Fitting a minibinder to a Xanthobacter DUF4926 protein

A protein surface that mixes charged, polar and hydrophobic groups poses an awkward chemical problem: a binder must cover the greasy parts while making up for the water it strips from the rest. The site considered here, on a DUF4926 domain-containing protein from Xanthobacter, spreads such a mixture over strands, helices and loops.

The target sequence is: MTQFSHPLPRNARFVSRIAVQDSGDYNERGAPAGQIGIIDSVIGRADTVQYSVVFWPSGIANYWEPHELDEAAEPLLPGDPRAPNPVLFDAVNQINNWFVSDFVDEGDDLLCVPVEEAAAAAVALRGVLDAGQVCPVLDRDELAAAVEILTRAIAAAGSGREIELSFEAADQLAAGVGLADRLGGTDTVPEREPLLSSPSL

The starting binder, a helical design of 83 residues, is: DKRREERIIERNKKKVEKLMKSYDEEVENLEKYSKEEQIKILQKLLNIIHNMIEYLPLSEEDKELLEDALDEALKLLAEVKRR

Co-folded model of the target and the binder:
Amino acid sequence: MTQFSHPLPRNARFVSRIAVQDSGDYNERGAPAGQIGIIDSVIGRADTVQYSVVFWPSGIANYWEPHELDEAAEPLLPGDPRAPNPVLFDAVNQINNWFVSDFVDEGDDLLCVPVEEAAAAAVALRGVLDAGQVCPVLDRDELAAAVEILTRAIAAAGSGREIELSFEAADQLAAGVGLADRLGGTDTVPEREPLLSSPSL
Amino acid sequence: DKRREERIIERNKKKVEKLMKSYDEEVENLEKYSKEEQIKILQKLLNIIHNMIEYLPLSEEDKELLEDALDEALKLLAEVKRR
Repeated sequence: MTQFSHPLPRNARFVSRIAVQDSGDYNERGAPAGQIGIIDSVIGRADTVQYSVVFWPSGIANYWEPHELDEAAEPLLPGDPRAPNPVLFDAVNQINNWFVSDFVDEGDDLLCVPVEEAAAAAVALRGVLDAGQVCPVLDRDELAAAVEILTRAIAAAGSGREIELSFEAADQLAAGVGLADRLGGTDTVPEREPLLSSPSL
Repeated sequence: DKRREERIIERNKKKVEKLMKSYDEEVENLEKYSKEEQIKILQKLLNIIHNMIEYLPLSEEDKELLEDALDEALKLLAEVKRR
């Protein structure tokens, strides 16, 4: 069966048959067809219901109506290892939120995250590493580096309420969890932008 | 504890206020951009609003405000896609 049975649950997986349009601060380009889409949630009210979708390996978030999935996507079999497992997926979404929600202070060279959120992410990612459940699109050594960045930042925060990450550390964290654009094979890591950057005119 | 959460909610109120000011400005000026740019702007706003609702401790007032903005942005996105 090649059709979807709506509503799809969280973590349902599909392949996009079309290119994915960029919608994030950390990816200046879209991504080619073949991205693995993962349903994050069903959002909106009764007359506006859409799926929140995160694509891999790009990390791009999109908002698709059910009919867009029917027209442009293909379901993946359960357990396909190309997409992250639920524990990894939830941790990556939380980390993505840090990059999206902290743009107000982006004039500084630091990313600030509540210690509790950093600790939860570190535990989840360490669990994935220890269990050998790193999905194929992530580099195990880069994910381990991301966990070490969080661990050191948590230790450095001491009794403080937030960890602090330099842009360089934040970029390495993003790369390790698949939020950096790797599809072009370039030396460019997406720059963090202000929360609401002005589009080009 | 409950007092810590209340302080975080109050701090996040400032984030919501700043976002809504920027949201209103972006939506007001949306027509100045091409279809492709409008979609990119709306998806960026949706990503920010949705992540704040999903992951930040917020007052009920701020949640409702963001839910209203989310609904408006979803409708605008659907309209722009159909042009």

All structures and binding effects described here are computed estimates, untested by experiment. Each step applies one or two changes to the best design so far, called the reference. Changes always refer to the binder, and target residues are identified as such.

The first step makes L46I and N47H in helix 2. Both original residues rest against target Y63, and N47 also forms a backbone hydrogen bond with it. What the pair produces is weaker predicted binding, so the starting design remains the reference. I46 still touches target Y63, while H47 hydrogen bonds to it and reaches target V100. These contacts do not explain the loss, and neither change can be blamed alone.

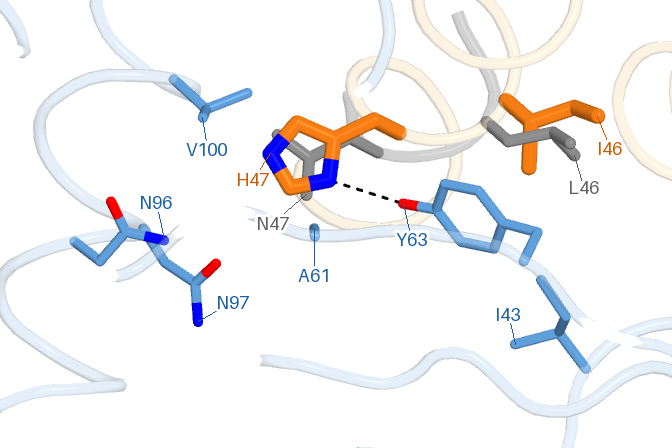
L46I and N47H near target Y63 and V100, with old side chains in gray, new ones in orange and target residues in blue. Throughout, dashed lines are the polar contacts of just the one model drawn; the discussion ignores those that don't recur across predictions.

E36I replaces a helix 2 glutamate that only grazes target Q21. With it introduced, the computed affinity falls, and the change is dropped. The variant has no reliable placement on the target. Perhaps this peripheral position suits a water-loving side chain, but so faint a contact offers little explanation.

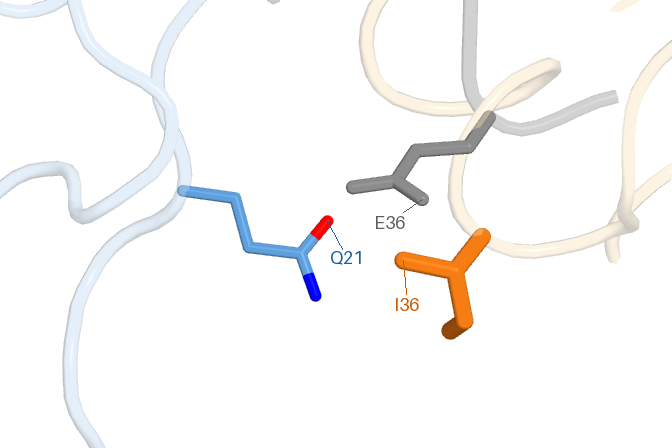
E36I beside target Q21.

Y55N exchanges a helix 2 tyrosine that lies against target N97. The predicted consequence for complex formation is a large loss, and the reference stands. No dependable binding arrangement emerges. A likely reason is that the short asparagine cannot supply the reach and broad surface of an aromatic ring.

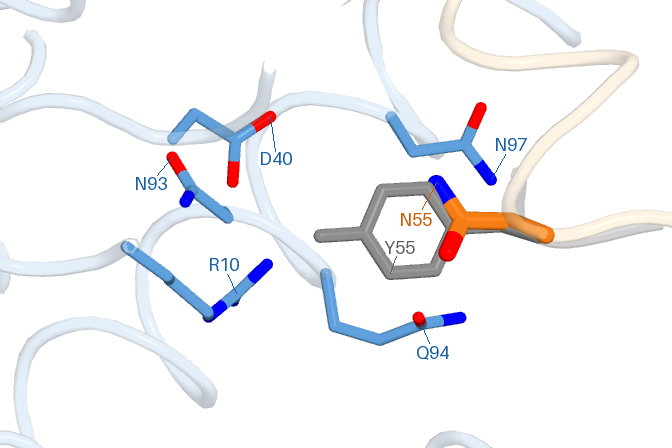
Y55N, laid onto the reference pose, near target Q94 and N97.

The next step pairs D71Q with L74N in helix 3. D71 touches target R45 and hydrogen bonds to target T48, close to the like charge of target D47. L74 nestles against target I43, T48 and Q50, with a backbone hydrogen bond to the last. By prediction, the binder may well hold the target far less avidly, and neither change is kept. Its position becomes uncertain. Losing leucine's hydrophobic surface could outweigh any relief of charge repulsion, though the two effects cannot be separated.

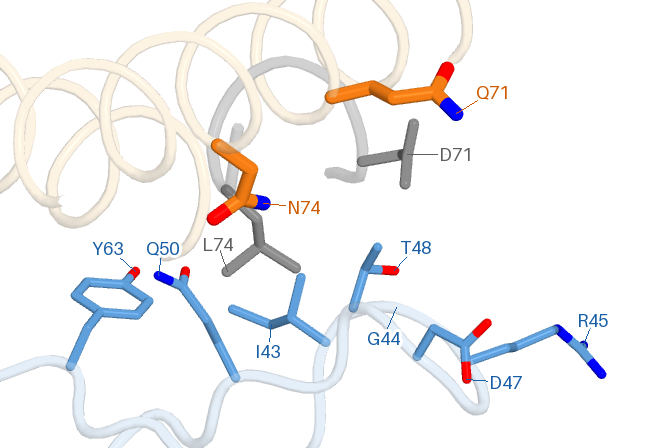
D71Q and L74N among target I43, R45, D47, T48 and Q50.

E64L, also in helix 3, replaces a glutamate that forms a salt bridge with target R45. The variant is expected to bind about as strongly, and the reference stays. Leucine makes no lasting target contact. The bridge seems dispensable, possibly because binder D68 pairs with the same arginine.

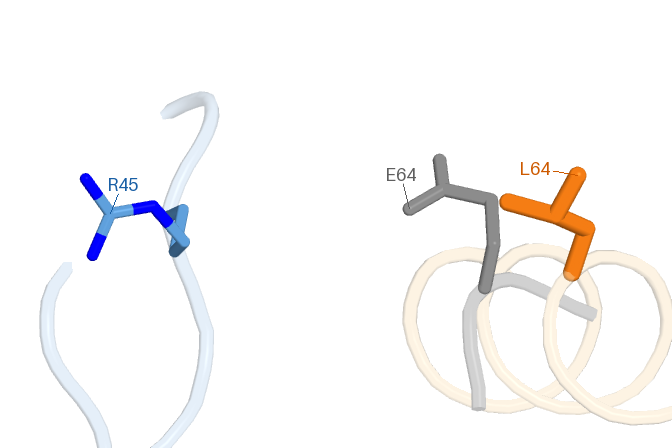
E64L beside target R45.

K44I alters a helix 2 lysine that is salt-bridged to target D25. What it produces is much weaker predicted binding, so lysine stays. The modelled complex has no trustworthy arrangement. The lost charge pair may matter, as may placing a branched hydrophobic group beside a polar loop.

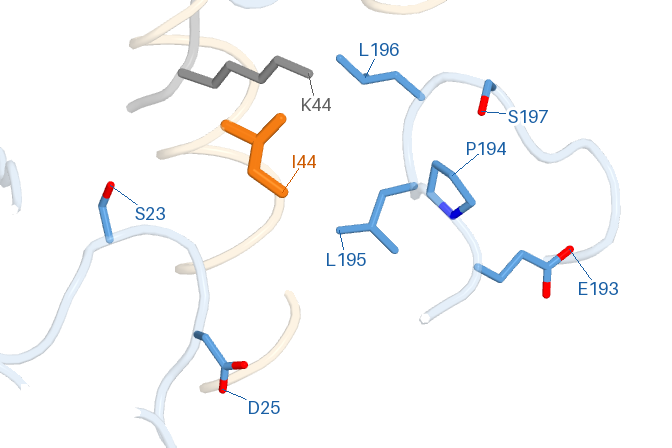
K44I near target S23, D25, L195 and L196.

N51A shortens a helix 2 asparagine that just brushes target V100. With alanine introduced, the computed affinity rises sharply, and this variant becomes the reference. The binder shifts, and A51 sits against target N97, V100 and S101. Binder M52 and L56 also reach target S101, while binder K15 gains a salt bridge with target D102. The small methyl group probably lets helix 2 settle against a target helix that the larger, polar amide held at a distance. Alanine's preference for helices may help too.

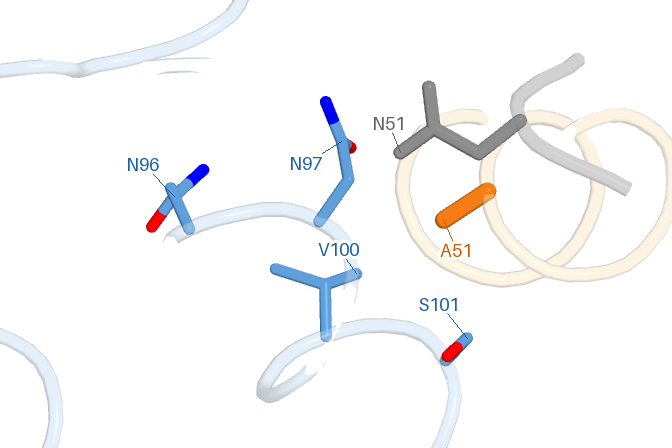
N51A near target N96, N97, V100 and S101.

On this new reference, K81R swaps one positive residue for another in helix 3. K81 hydrogen bonds to the backbone of target Y63 and lies against target E68 in a salt bridge. For complex formation, the prediction is a large loss, and the change is discarded. Arginine keeps all those interactions, so the contacts leave the result unexplained.

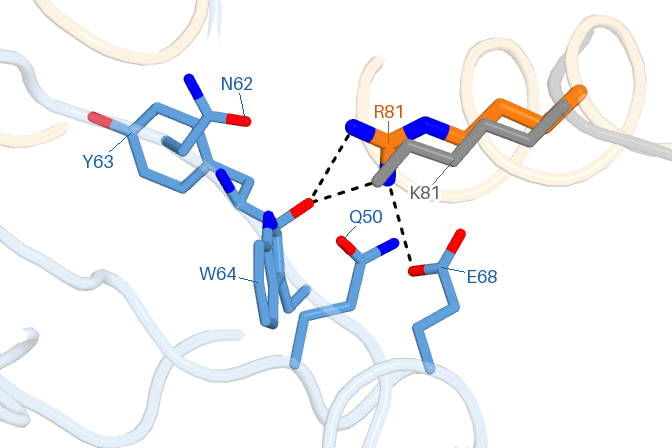
K81R beside target Y63 and E68.

I8L and L56F come together. I8, in helix 1, touches target E162, and L56, in the loop after helix 2, touches target S101. The modelled binder may well bind less avidly, so the reference holds. L8 only skims target D105, and F56 finds no stable partner. Binder R11 loses its salt bridge to target E162, and A51 loses contact with target N97 and S101. The bulkier phenylalanine may disturb the close fit around A51, although I8L could also contribute.

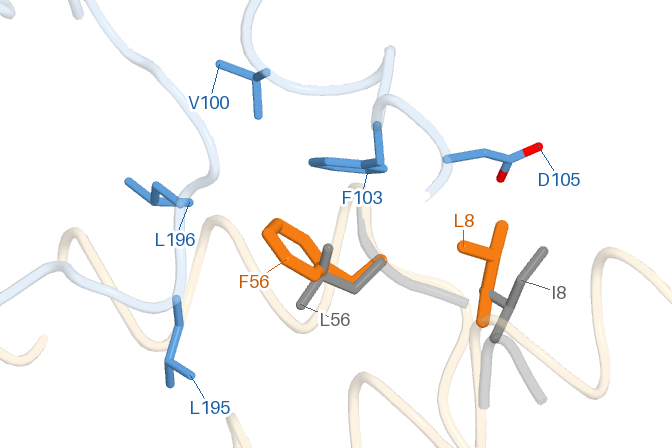
I8L and L56F, with the old binder laid onto the new pose, near target V100, F103 and D105.

D68E lengthens a helix 3 aspartate that forms a salt bridge with target R45. This variant is predicted to bind far less strongly and is set aside. Glutamate carries the same charge but scarcely meets the arginine. That suggests the bridge depends on side-chain length, and matters more than the one from binder E64.

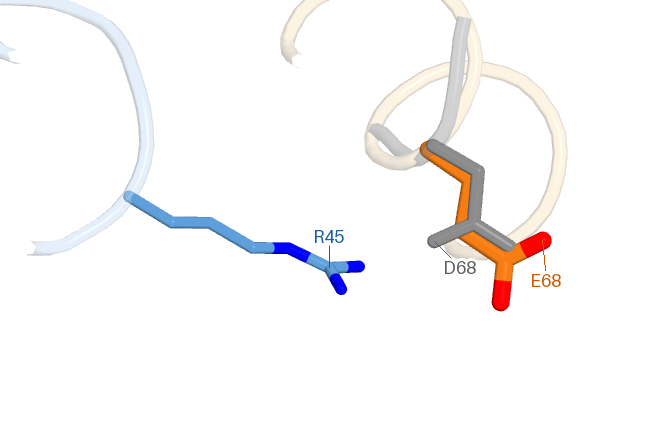
D68E beside target R45.

E37M and Q43W both fall in helix 2. E37 has no persistent target contact, whereas Q43 fits against target S23, N62 and Y63. What they produce is much weaker computed binding, and both are dropped. No convincing placement is found. Tryptophan may be too large for the space glutamine occupies, but its effect is not isolated.

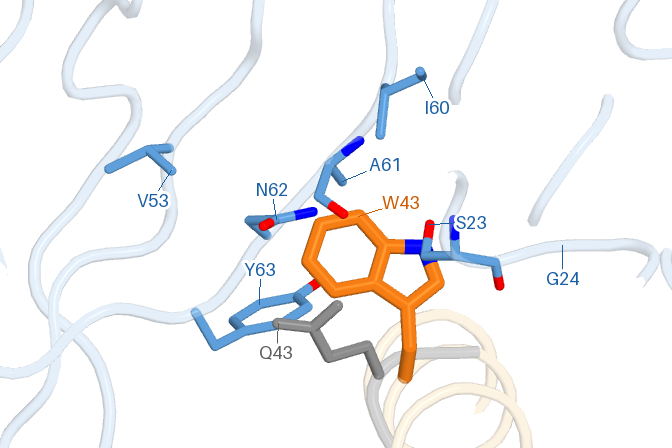
Q43W, laid onto the reference pose, among target S23, N62 and Y63.

Another step combines K44S and L74Q. In the current reference, K44 touches target S23 and their backbones share a hydrogen bond. L74 lies against target I43 and Q50, with a backbone hydrogen bond to the latter. With both changes introduced, the predicted affinity falls steeply, leaving the reference in place. The binding geometry is unresolved. Both polar replacements of L74 accompany large losses, which hints at a need for hydrophobic cover there, but each comes with a second change.

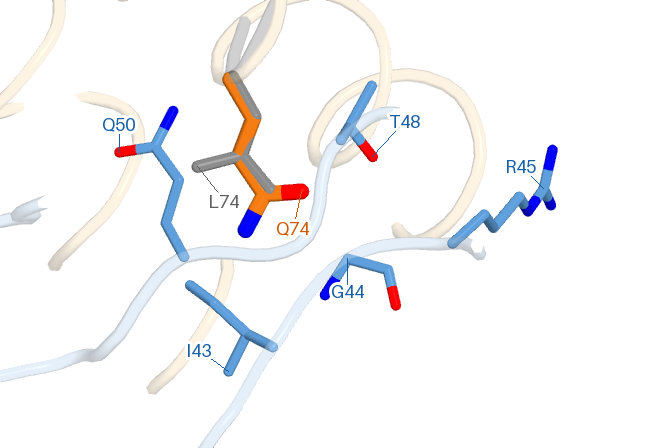
L74Q, laid onto the reference pose, near target I43, T48 and Q50.

L70W enlarges a helix 3 leucine in light contact with target I43. The computed consequence for the complex is a large loss, and leucine is retained. Tryptophan does press against target I43 and hydrogen bond to target Y63, but the binder moves. Its N47 trades the backbone hydrogen bond with target Y63 for one to target A61, and its D68 loses the bridge to target R45. The local gains apparently cost more elsewhere.

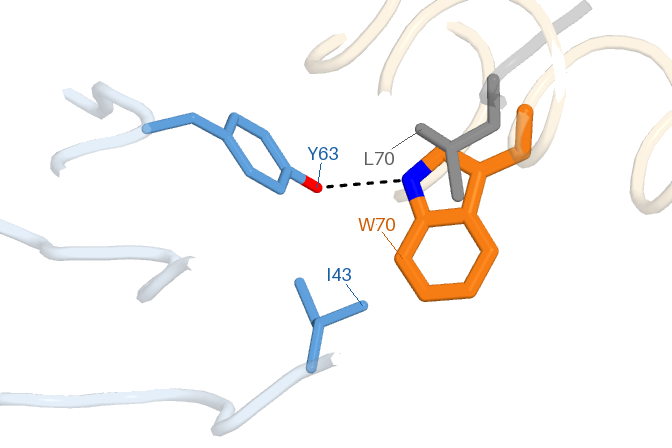
L70W near target I43 and Y63.

E37A and K40R alter helix 2, where E37 has no regular target partner and K40 leans on target Q21. The modelled binder may well grip less avidly, so neither is carried forward. A37 remains out of contact, while R40 lies against target D22 and N27 instead. This exchange gives no clear reason for the decline.

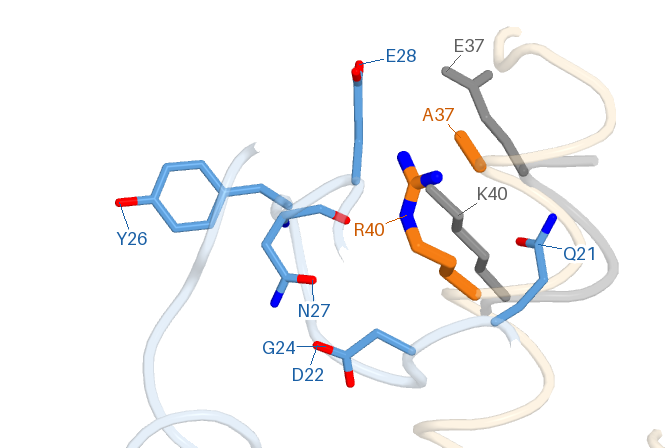
E37A and K40R near target Q21, D22 and N27.

R4E is tried together with N47H. R4, in helix 1, only skirts target S159, G160 and R161, while N47 has its packing and backbone hydrogen bond with target Y63. The variant is predicted to bind more strongly and becomes the reference. E4 rests on target G160 and R161 and hydrogen bonds to the latter's backbone. H47 keeps the interactions with target Y63, touches target A61 and V100, and hydrogen bonds to target N97. Binder L19 and S22 now meet target L196, and K44 bonds to the backbone of target L195.

An acid plausibly suits the neighborhood of target R161 better than another arginine, and histidine may help span the target's strand and helix. Neither change earns the credit alone. N47H was earlier part of a losing pair, so its partner change or the presence of A51 may make the difference.

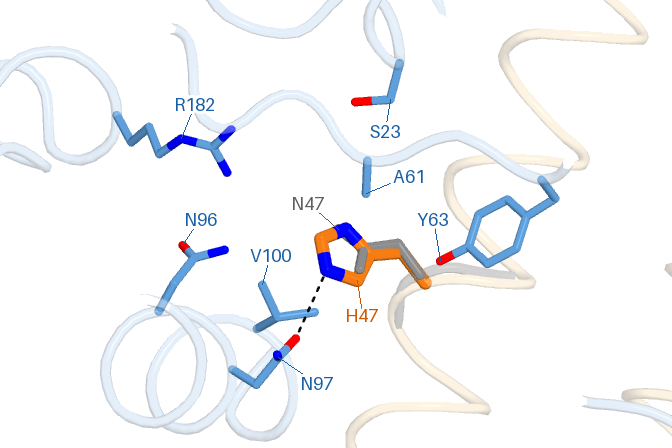
N47H among target A61, Y63, N97 and V100.

K44Q replaces the lysine that now touches target S23 and L195 and hydrogen bonds to the latter's backbone. What it produces is essentially unaltered predicted binding, and the reference keeps lysine. Glutamine makes only glancing contact with target S23, D25 and L196. A positive charge thus seems unnecessary in this setting. A long polar side chain may suffice, which would fit the losses with isoleucine and serine, though those arose on earlier references and serine was not tested alone.

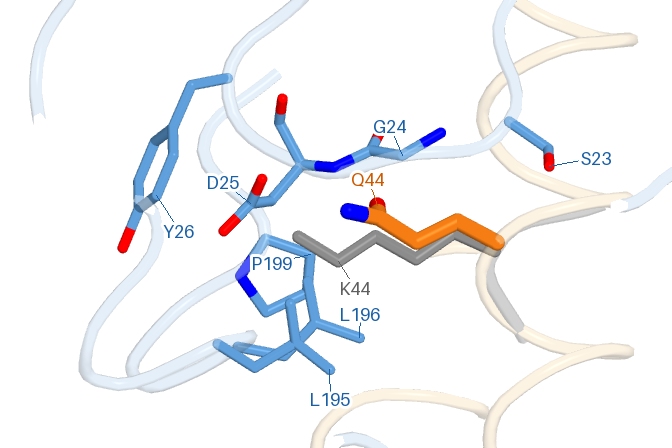
K44Q near target S23, D25, L195 and L196.

The best design overall carries R4E, N47H and N51A. It is predicted to bind far better than the start, and its interface is modelled with confidence.

Its sequence is: DKREEERIIERNKKKVEKLMKSYDEEVENLEKYSKEEQIKILQKLLHIIHAMIEYLPLSEEDKELLEDALDEALKLLAEVKRR

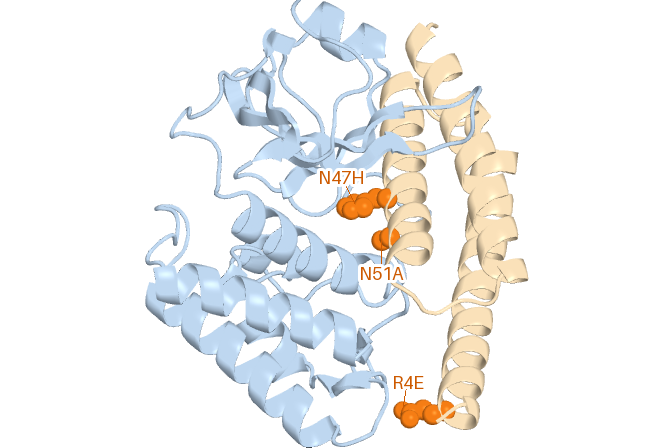
The whole final complex, with the target in pale blue, the binder in pale orange, and the R4E, N47H and N51A side chains as orange spheres.

For this target, the predictions favor a closely seated helix 2. The clearest preferences are a small residue at binder position 51, against target N97, V100 and S101, and tyrosine over a short amide at 55. Histidine at 47 and glutamate at 4 are favored as a pair, while 44 accepts a long polar side chain. On helix 3, they favor aspartate at 68 facing target R45, lysine at 81 facing target E68 and, less certainly, a hydrophobic leucine at 74 over target I43.

They disfavor tryptophan at 70 and isoleucine at 36 or 44, and paired changes cast doubt on large aromatic groups at 43 and 56. They also warn against treating residues of the same charge as interchangeable: at 68 and 81, keeping the charge is not enough to keep the predicted affinity.